The site on GlvR, an HTH-type transcriptional regulator from Thomasclavelia ramosa, poses a problem of mixed chemistry. Its largely helical surface sets aliphatic and aromatic side chains among polar and charged ones, so a binder has to cover the oily parts without stranding groups that need water or a hydrogen-bonding partner.

Target sequence: MLINQLDDEIIKNLSQSELYILHYVYDHPDEVIDMSIQELAKAVAFSSATILRFCKKLNFSGFAEFKFALKQQNKEIANLKKPISSMDSITSLYDDID

Starting binder, a 126-residue nanobody (VHH): QVQLVESGGGLVQAGDSLRLSCAASGRTFETLLSGWFRQALGKEREFVAVIIWSIDYTYYTDSVKGRFTISRDNAKNTVYLQMNSLKPEDTAVYYCARLDFKVSDDGSGIEFTNYWGQGTQVTVSS

Predicted structure:
């Protein structure tokens, strides 16, 4: 997961702009996976070079690898929160019984 | 203008606990991170702890790991430092620091603001 890529050395070296990019990505995870580097740069009001530096500080080779890791994180989070069919059915039956 | 106000400092004995608070007064923006630093007499200011608000990631200097805990309360706009098992070498003035952001009024950029508190004295007697 992307959060598992963070460590003390990475955090110590993030600039203000890179901290904001981290915040933006965490706050908009489903939108970012569909963005080009230029689209993300526009959305956070920084340059594509700044986005690339952010990715490299997080130990990715570039934006494509960063997006792949984010996409995998989104899938893992969604799977953990995905209602199991029986749990969804139990909740629905409970509401109907009431 | 925003002011950070530290509280909770004082004189305690080794082994005691203290909880420092850092409250922001006035209208603040969204917070990226908060931190605690300390400066002992005759020494350089040193990093103690930091929390990244959006992900609750915490990082501590080695000498306080396992004894100190940084936390935050969004509703109170406050950051805390819980200091357990205090030692004489923890004696220092403790400063809180905060990095906020806002989207500029015209929507074209991100404005960052750093705030520092005035400090609170912590003294740990042996």

Residues are numbered sequentially along each chain, not by an antibody scheme. Every structure and every effect on binding here is computed, not measured. Each round makes replacements in the binder and is compared with the current lead, initially the starting design.

## Round 1: I110F

The binder's Ile110, in CDR3, rests against the target's Tyr20 and Phe46. Is I110F an upgrade over the current lead?

Prediction: No, it is a large downgrade. The variant has no reliably modelled pose, so its contacts are unknown. A rigid phenyl ring may be too bulky for this spot.

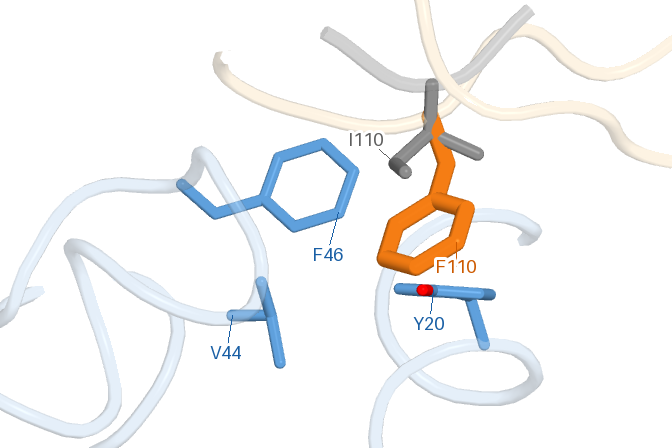
I110F overlaid on the earlier pose near the target's Tyr20, Val44 and Phe46, with the old side chain gray, the new one orange and target residues blue. Dashes in these pictures mark polar contacts in a single prediction; the description keeps to bonds found in a majority of the models.

## Round 2: N114D

Asn114 in the binder's CDR3 only grazes the target's Gln16. If N114D were the only difference from the current lead, would binding stay the same?

Prediction: No, it would decrease. The complex can no longer be modelled with confidence. Aspartate trades a hydrogen-bond donor for a negative charge, but so faint an original contact does not explain the loss.

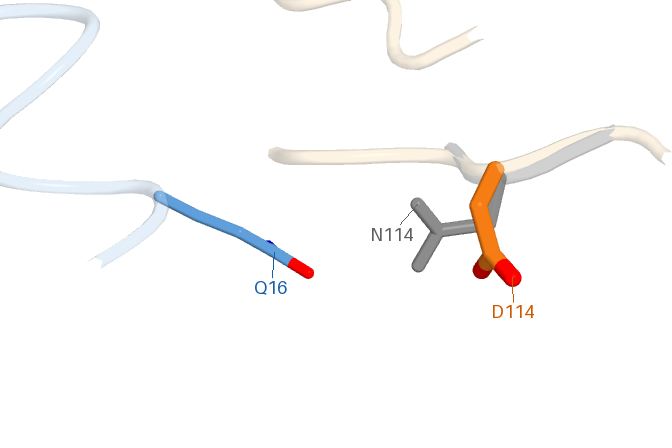
N114D overlaid on the earlier pose beside the target's Gln16.

## Round 3: I110Y

The binder's Ile110 still lies against the target's Tyr20 and Phe46. Would I110Y hurt how the nanobody sticks?

Prediction: Yes, it is expected to hurt badly. Again no dependable pose emerges. Since tyrosine and phenylalanine both fare poorly, their shared ring is a likelier cause than the hydroxyl.

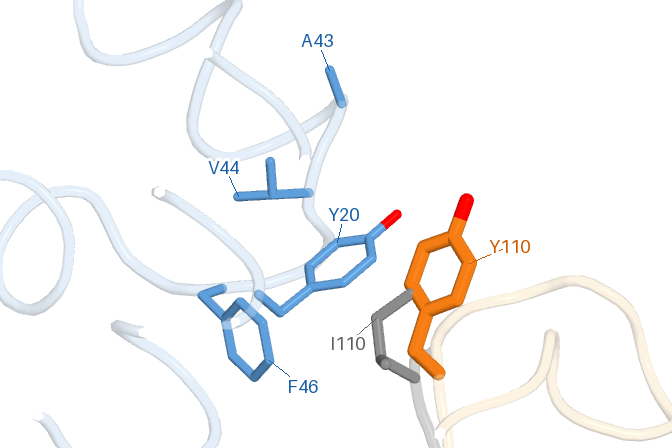
I110Y overlaid on the earlier pose near the target's Tyr20, Ala43, Val44 and Phe46.

## Round 4: F101Y

Phe101 in the binder's CDR3 contacts the target's Tyr20 and His23. Can F101Y be regarded as beneficial for engaging the target?

Prediction: No, it is highly detrimental. The variant's placement on the target is uncertain. Only a hydroxyl has been added, which suggests that the ring's tip has no room or no partner for a polar group.

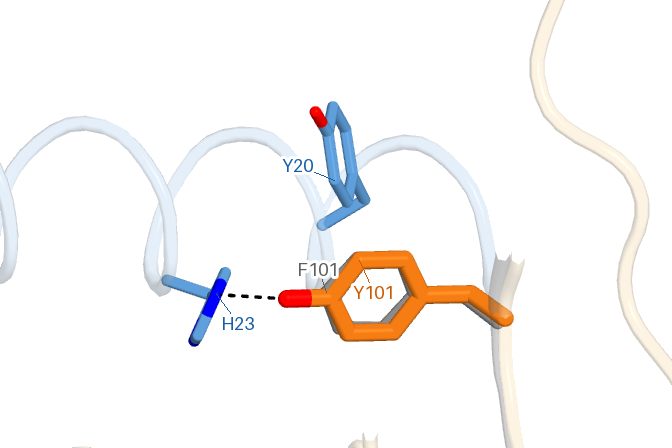
F101Y with the target's Tyr20 and His23.

## Round 5: S108R

Ser108 in the binder's CDR3 brushes the target's Ala45. Is S108R an upgrade for binding?

Prediction: No, it is a sideways move. Arginine makes the same marginal contact, and its length and charge probably go out into solvent. The starting design remains the current lead.

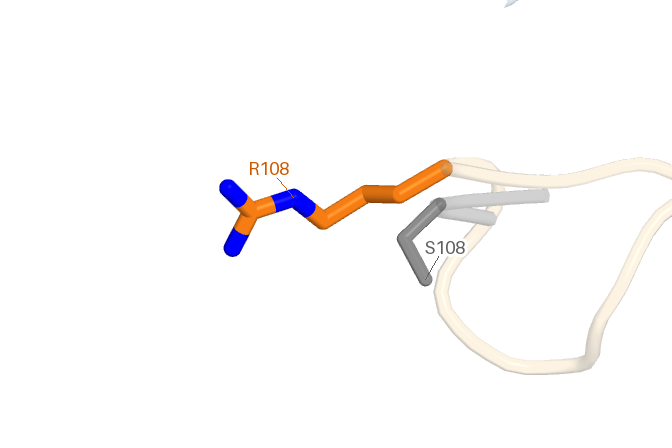
S108R with the old binder overlaid on the new pose and no target residue near enough to draw.

## Round 6: Y59L

Tyr59 in the binder's CDR2 lies against the target's Asp8 and Lys12. With Y59L as the only change, would binding remain the same?

Prediction: No, it would increase. Leucine keeps those neighbours and also reaches the target's Ile11. Its branched aliphatic end plausibly fits that nonpolar side chain better than a flat ring does. Y59L is carried forward.

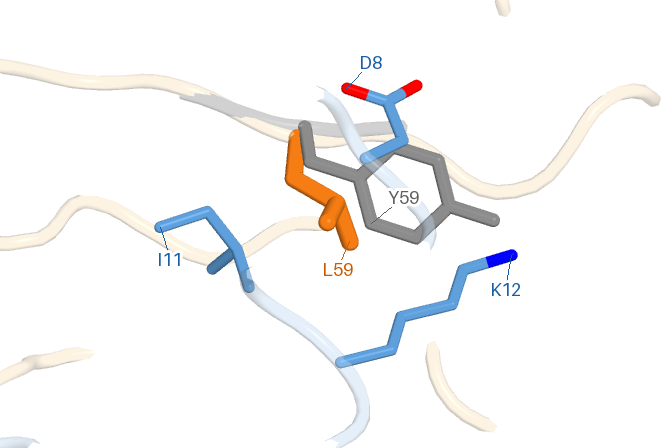
Y59L with the target's Asp8, Ile11 and Lys12.

## Round 7: S54A/I55L

In the binder's CDR2, Ser54 touches the target's His23, and Ile55 touches its Tyr26. Would S54A/I55L hurt binding?

Prediction: No, it should actually help. Ala54 stays against His23, while Leu55 keeps Tyr26 and adds the target's Leu22. Shedding a hydroxyl may make burial easier, and moving the branch outward may improve nonpolar packing, but neither replacement can be credited alone. Both enter the current lead.

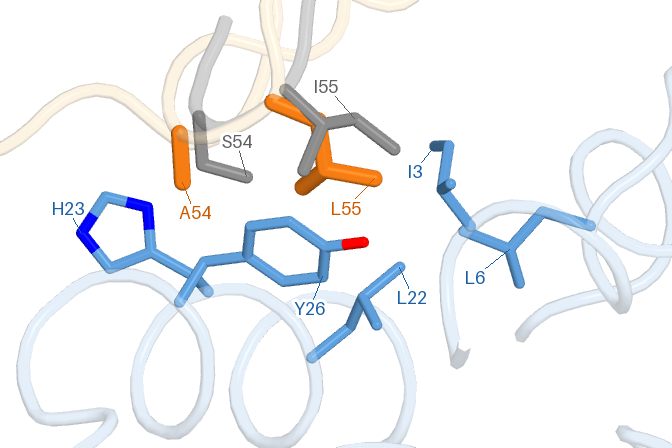
S54A/I55L with the target's Ile3, Leu6, Leu22, His23 and Tyr26.

## Round 8: L55I/F101I

The binder's Leu55 meets the target's Leu22 and Tyr26, and its Phe101 meets the target's Tyr20 and His23. Is L55I/F101I beneficial for engagement?

Prediction: No, it is strongly detrimental. The nanobody settles differently. Ile55 keeps Tyr26 but exchanges Leu22 for the target's Ile3, and Ile101 loses His23. The binder's Glu30 also approaches the like-charged target Asp27. The lost ring is a plausible cause, though the two replacements cannot be separated here.

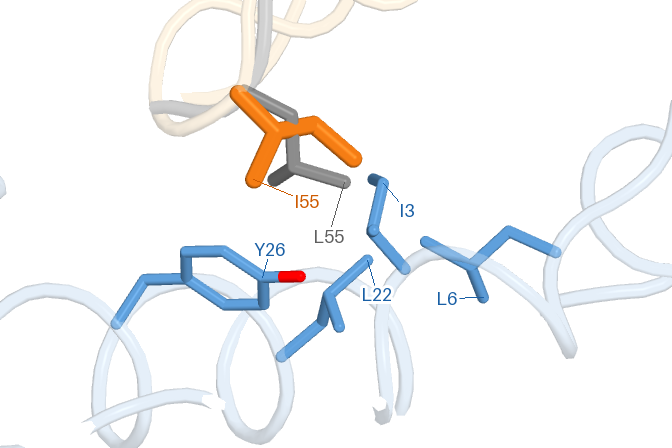
L55I with the target's Ile3, Leu6, Leu22 and Tyr26, the old binder overlaid on the new pose.

## Round 9: I110P

In the current lead, the binder's Ile110 contacts the target's Tyr20, Ala45 and Phe46. Is I110P an upgrade?

Prediction: Yes, it is an upgrade. Proline gives up Ala45 but retains both aromatic neighbours, and the binder's Leu33 and Ile52 now reach the target's Leu19. A compact ring that also restricts the backbone may let the whole surface seat more closely. I110P is kept.

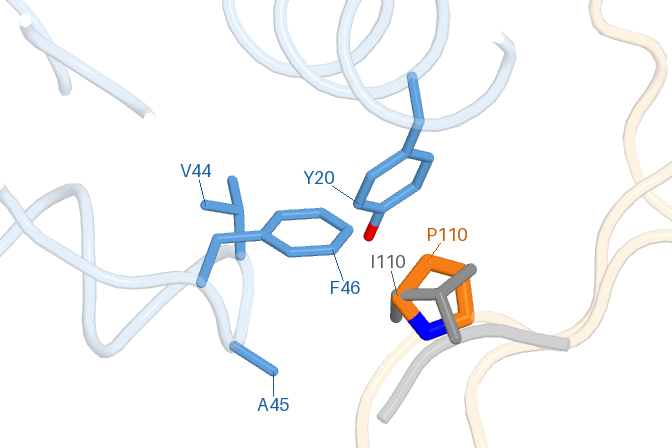
I110P with the target's Tyr20, Val44, Ala45 and Phe46.

## Round 10: P110A

The binder's Pro110 sits against the target's Tyr20 and Phe46. If P110A were the sole difference, would binding be unchanged?

Prediction: No, it would fall sharply. Alanine keeps Tyr20 but loses Phe46, and the pose moves. Smallness alone is apparently not enough: the position seems to need sufficient nonpolar surface to span both rings.

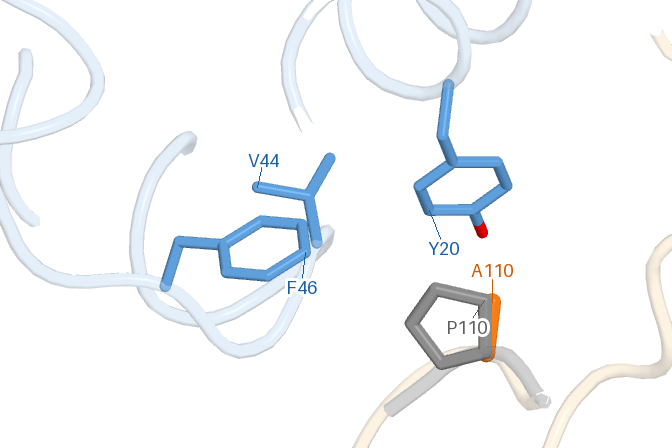
P110A with the target's Tyr20, Val44 and Phe46.

## Round 11: Y57F

Tyr57 in the binder's CDR2 touches the target's Asp7 and Ile11, and hydrogen-bonds to both the side chain and the backbone of its Asp8. Would Y57F weaken the nanobody's hold?

Prediction: Yes, it is expected to weaken it. Phenylalanine retains Asp7 and Ile11 and picks up the target's Leu6, but the hydrogen bonds disappear. The extra packing apparently cannot repay the loss of a well-partnered hydroxyl.

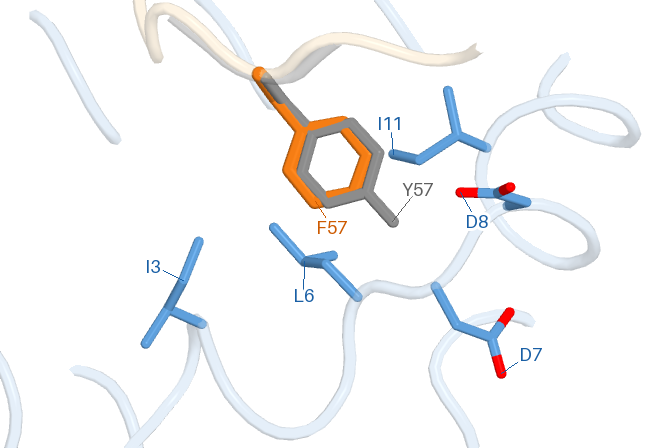
Y57F with the target's Ile3, Leu6, Asp7, Asp8 and Ile11.

## Round 12: F101W

The binder's Phe101 bridges the target's Tyr20 and His23. Can F101W be counted as beneficial?

Prediction: No, it is detrimental. Tryptophan contacts Tyr20 but not His23, and the binder is repositioned. The larger indole probably cannot lie where the phenyl ring does, so aromatic character alone seems insufficient.

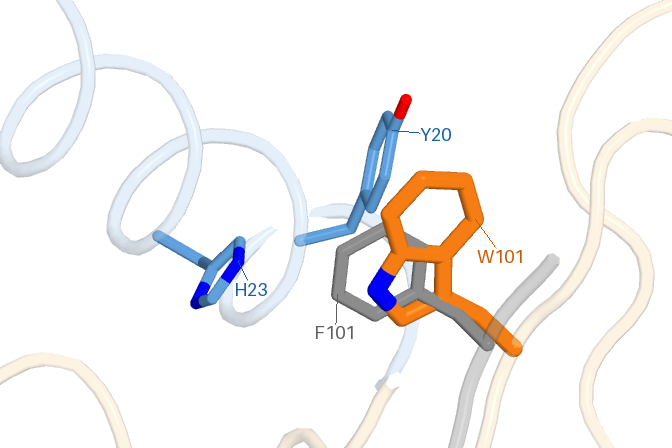
F101W with the target's Tyr20 and His23.

## Round 13: L33F

Leu33 in the binder's CDR1 leans on the target's Leu19. Is L33F an upgrade over the current lead?

Prediction: No, it is a sideways move. Phenylalanine meets the same Leu19, suggesting that either hydrophobic shape will serve. Leucine stays.

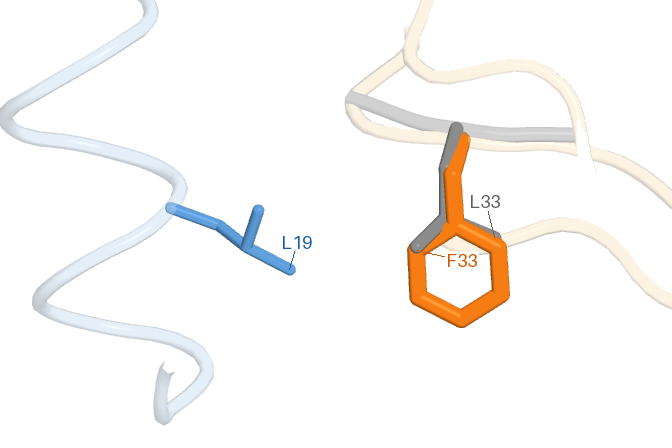
L33F with the target's Leu19.

## Round 14: L99D

Leu99 in the binder's CDR3 rests against the target's Gln16. With only L99D changed, would binding remain the same?

Prediction: Yes, it would stay about the same. Aspartate hydrogen-bonds to Gln16, the pose adjusts, and the binder's Glu30 nears the target's Asp27. The glutamine seems to accept either a polar partner or a nonpolar neighbour, though gains and losses could also be cancelling. The replacement is not kept.

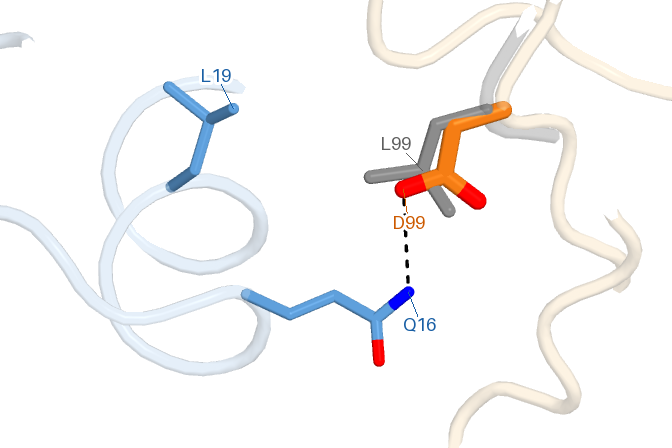
L99D with the target's Gln16 and Leu19.

## Round 15: S108G

The binder's Ser108 is only just in contact with the target's Ala45. Would S108G hurt binding?

Prediction: No, it likely has no real effect. Glycine skims Ala45 too. With arginine also neutral, this side chain appears to contribute little, and serine is retained.

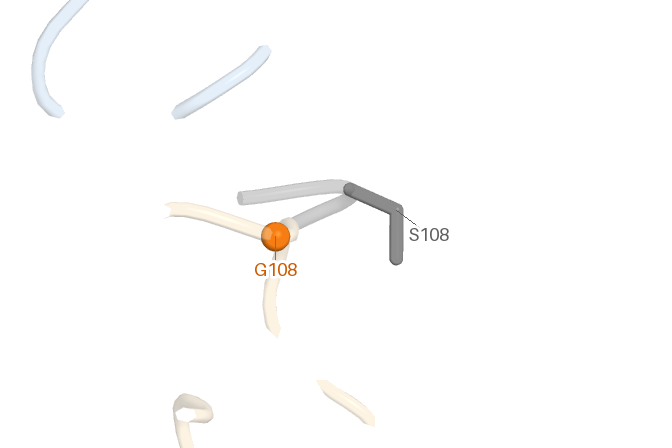
S108G, with no target residue near enough to draw.

## Round 16: F101N

The binder's Phe101 again starts against the target's Tyr20 and His23. Is F101N beneficial for engaging the target?

Prediction: No, it is very detrimental. Asparagine touches only Tyr20. The binder's Leu32 and Ala54 gain backbone hydrogen bonds to His23, but these do not make up the difference, and a small amide probably cannot supply the ring's packing. The binder's Glu30 again nears the target's Asp27, although that also happens with the neutral L99D and is unlikely to be the whole explanation.

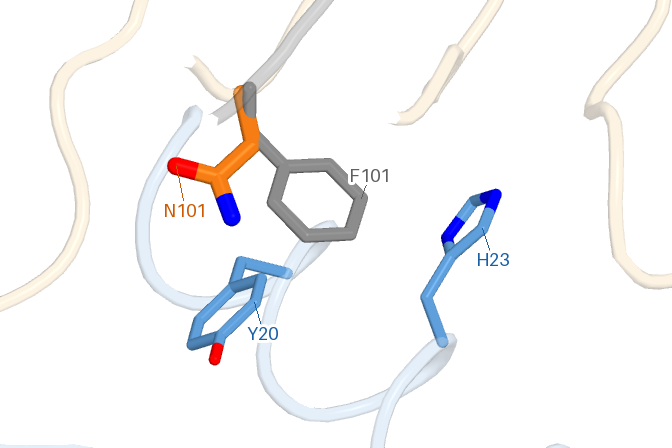
F101N with the target's Tyr20 and His23.

## Round 17: P110Y

The binder's Pro110 contacts the target's Tyr20 and Phe46. Is P110Y an upgrade for binding?

Prediction: No, it is a major downgrade. No trustworthy arrangement of the complex is found. Tyrosine fares as poorly as it does in the starting design, consistent with limited room for an aromatic ring.

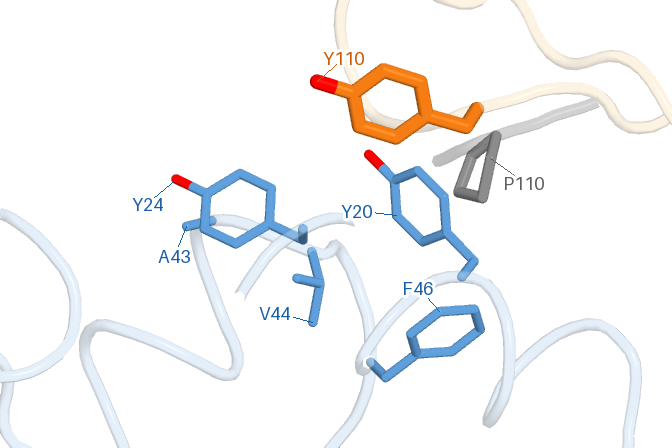
P110Y overlaid on the earlier pose near the target's Tyr20, Tyr24, Ala43, Val44 and Phe46.

## Round 18: I52V

Ile52 in the binder's CDR2 meets the target's Ile11 and Leu19. If I52V were the only difference, would binding stay the same?

Prediction: Yes, it would be roughly unchanged. The shorter valine only grazes Ile11, and both it and the binder's Leu33 lose Leu19. Meanwhile the binder's Val103 gains contact with the target's Tyr20, which may compensate. Isoleucine stays.

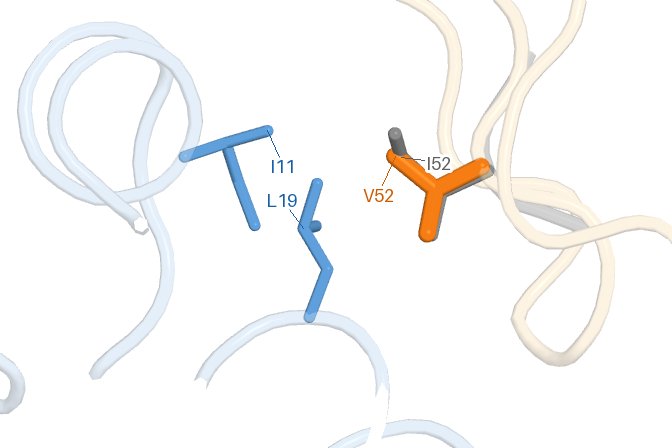
I52V with the target's Ile11 and Leu19.

## Round 19: L99F

The binder's Leu99 lies alongside the target's Gln16. Would L99F hurt how the nanobody sticks?

Prediction: No, it probably makes little difference. Phenylalanine hardly reaches Gln16, but the binder moves and its Asn114 hydrogen-bonds to that residue. As with aspartate, the interface seems to adjust around position 99. The current lead is unchanged.

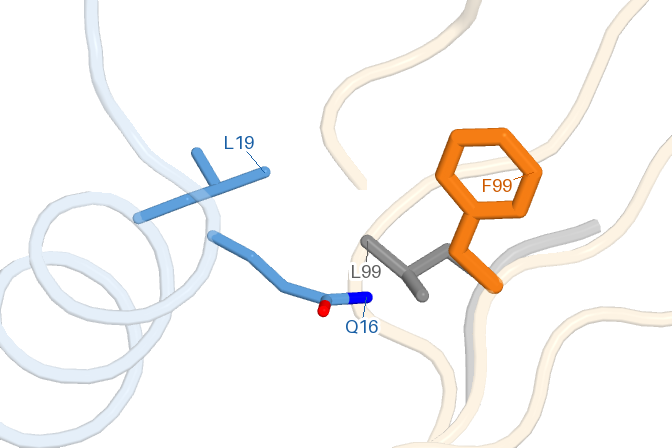
L99F with the target's Gln16 and Leu19.

## What this target wants from a binder

The best design is the round 9 lead, carrying S54A/I55L/Y59L/I110P. It has a confidently modelled interface and is predicted to bind far better than the start.

Final sequence: QVQLVESGGGLVQAGDSLRLSCAASGRTFETLLSGWFRQALGKEREFVAVIIWALDYTLYTDSVKGRFTISRDNAKNTVYLQMNSLKPEDTAVYYCARLDFKVSDDGSGPEFTNYWGQGTQVTVSS

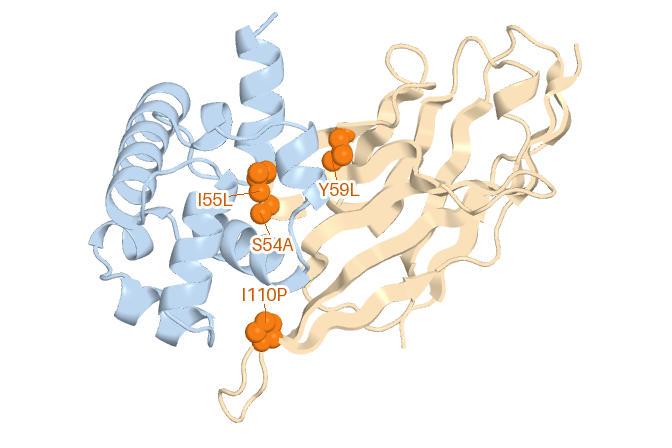
The final complex, with the target pale blue, the binder pale orange and side chains that differ from the start as orange spheres.

The predictions favor closely fitted nonpolar side chains around the target's Tyr20. Binder position 101 does best with phenylalanine, spanning Tyr20 and His23. Position 110 does best with proline against Tyr20 and Phe46, with isoleucine the runner-up. The binder's Leu32 and Phe112 also contact Tyr20, but neither is tested.

In CDR2, the predictions favor leucine at 59, beside the target's Ile11 and Lys12, and the Ala54/Leu55 pair against its Leu22, His23 and Tyr26. Position 57 prefers tyrosine, whose hydroxyl can hydrogen-bond to the target's Asp8. That aspartate also forms an untested salt bridge with the binder's framework Lys65.

Binder positions 33, 52, 99 and 108 tolerate the replacements tried without a predicted gain. The choices to avoid, on these predictions, are aromatic rings or alanine at 110, larger or more polar substitutes for Phe101, removal of the Tyr57 hydroxyl, and aspartate at 114.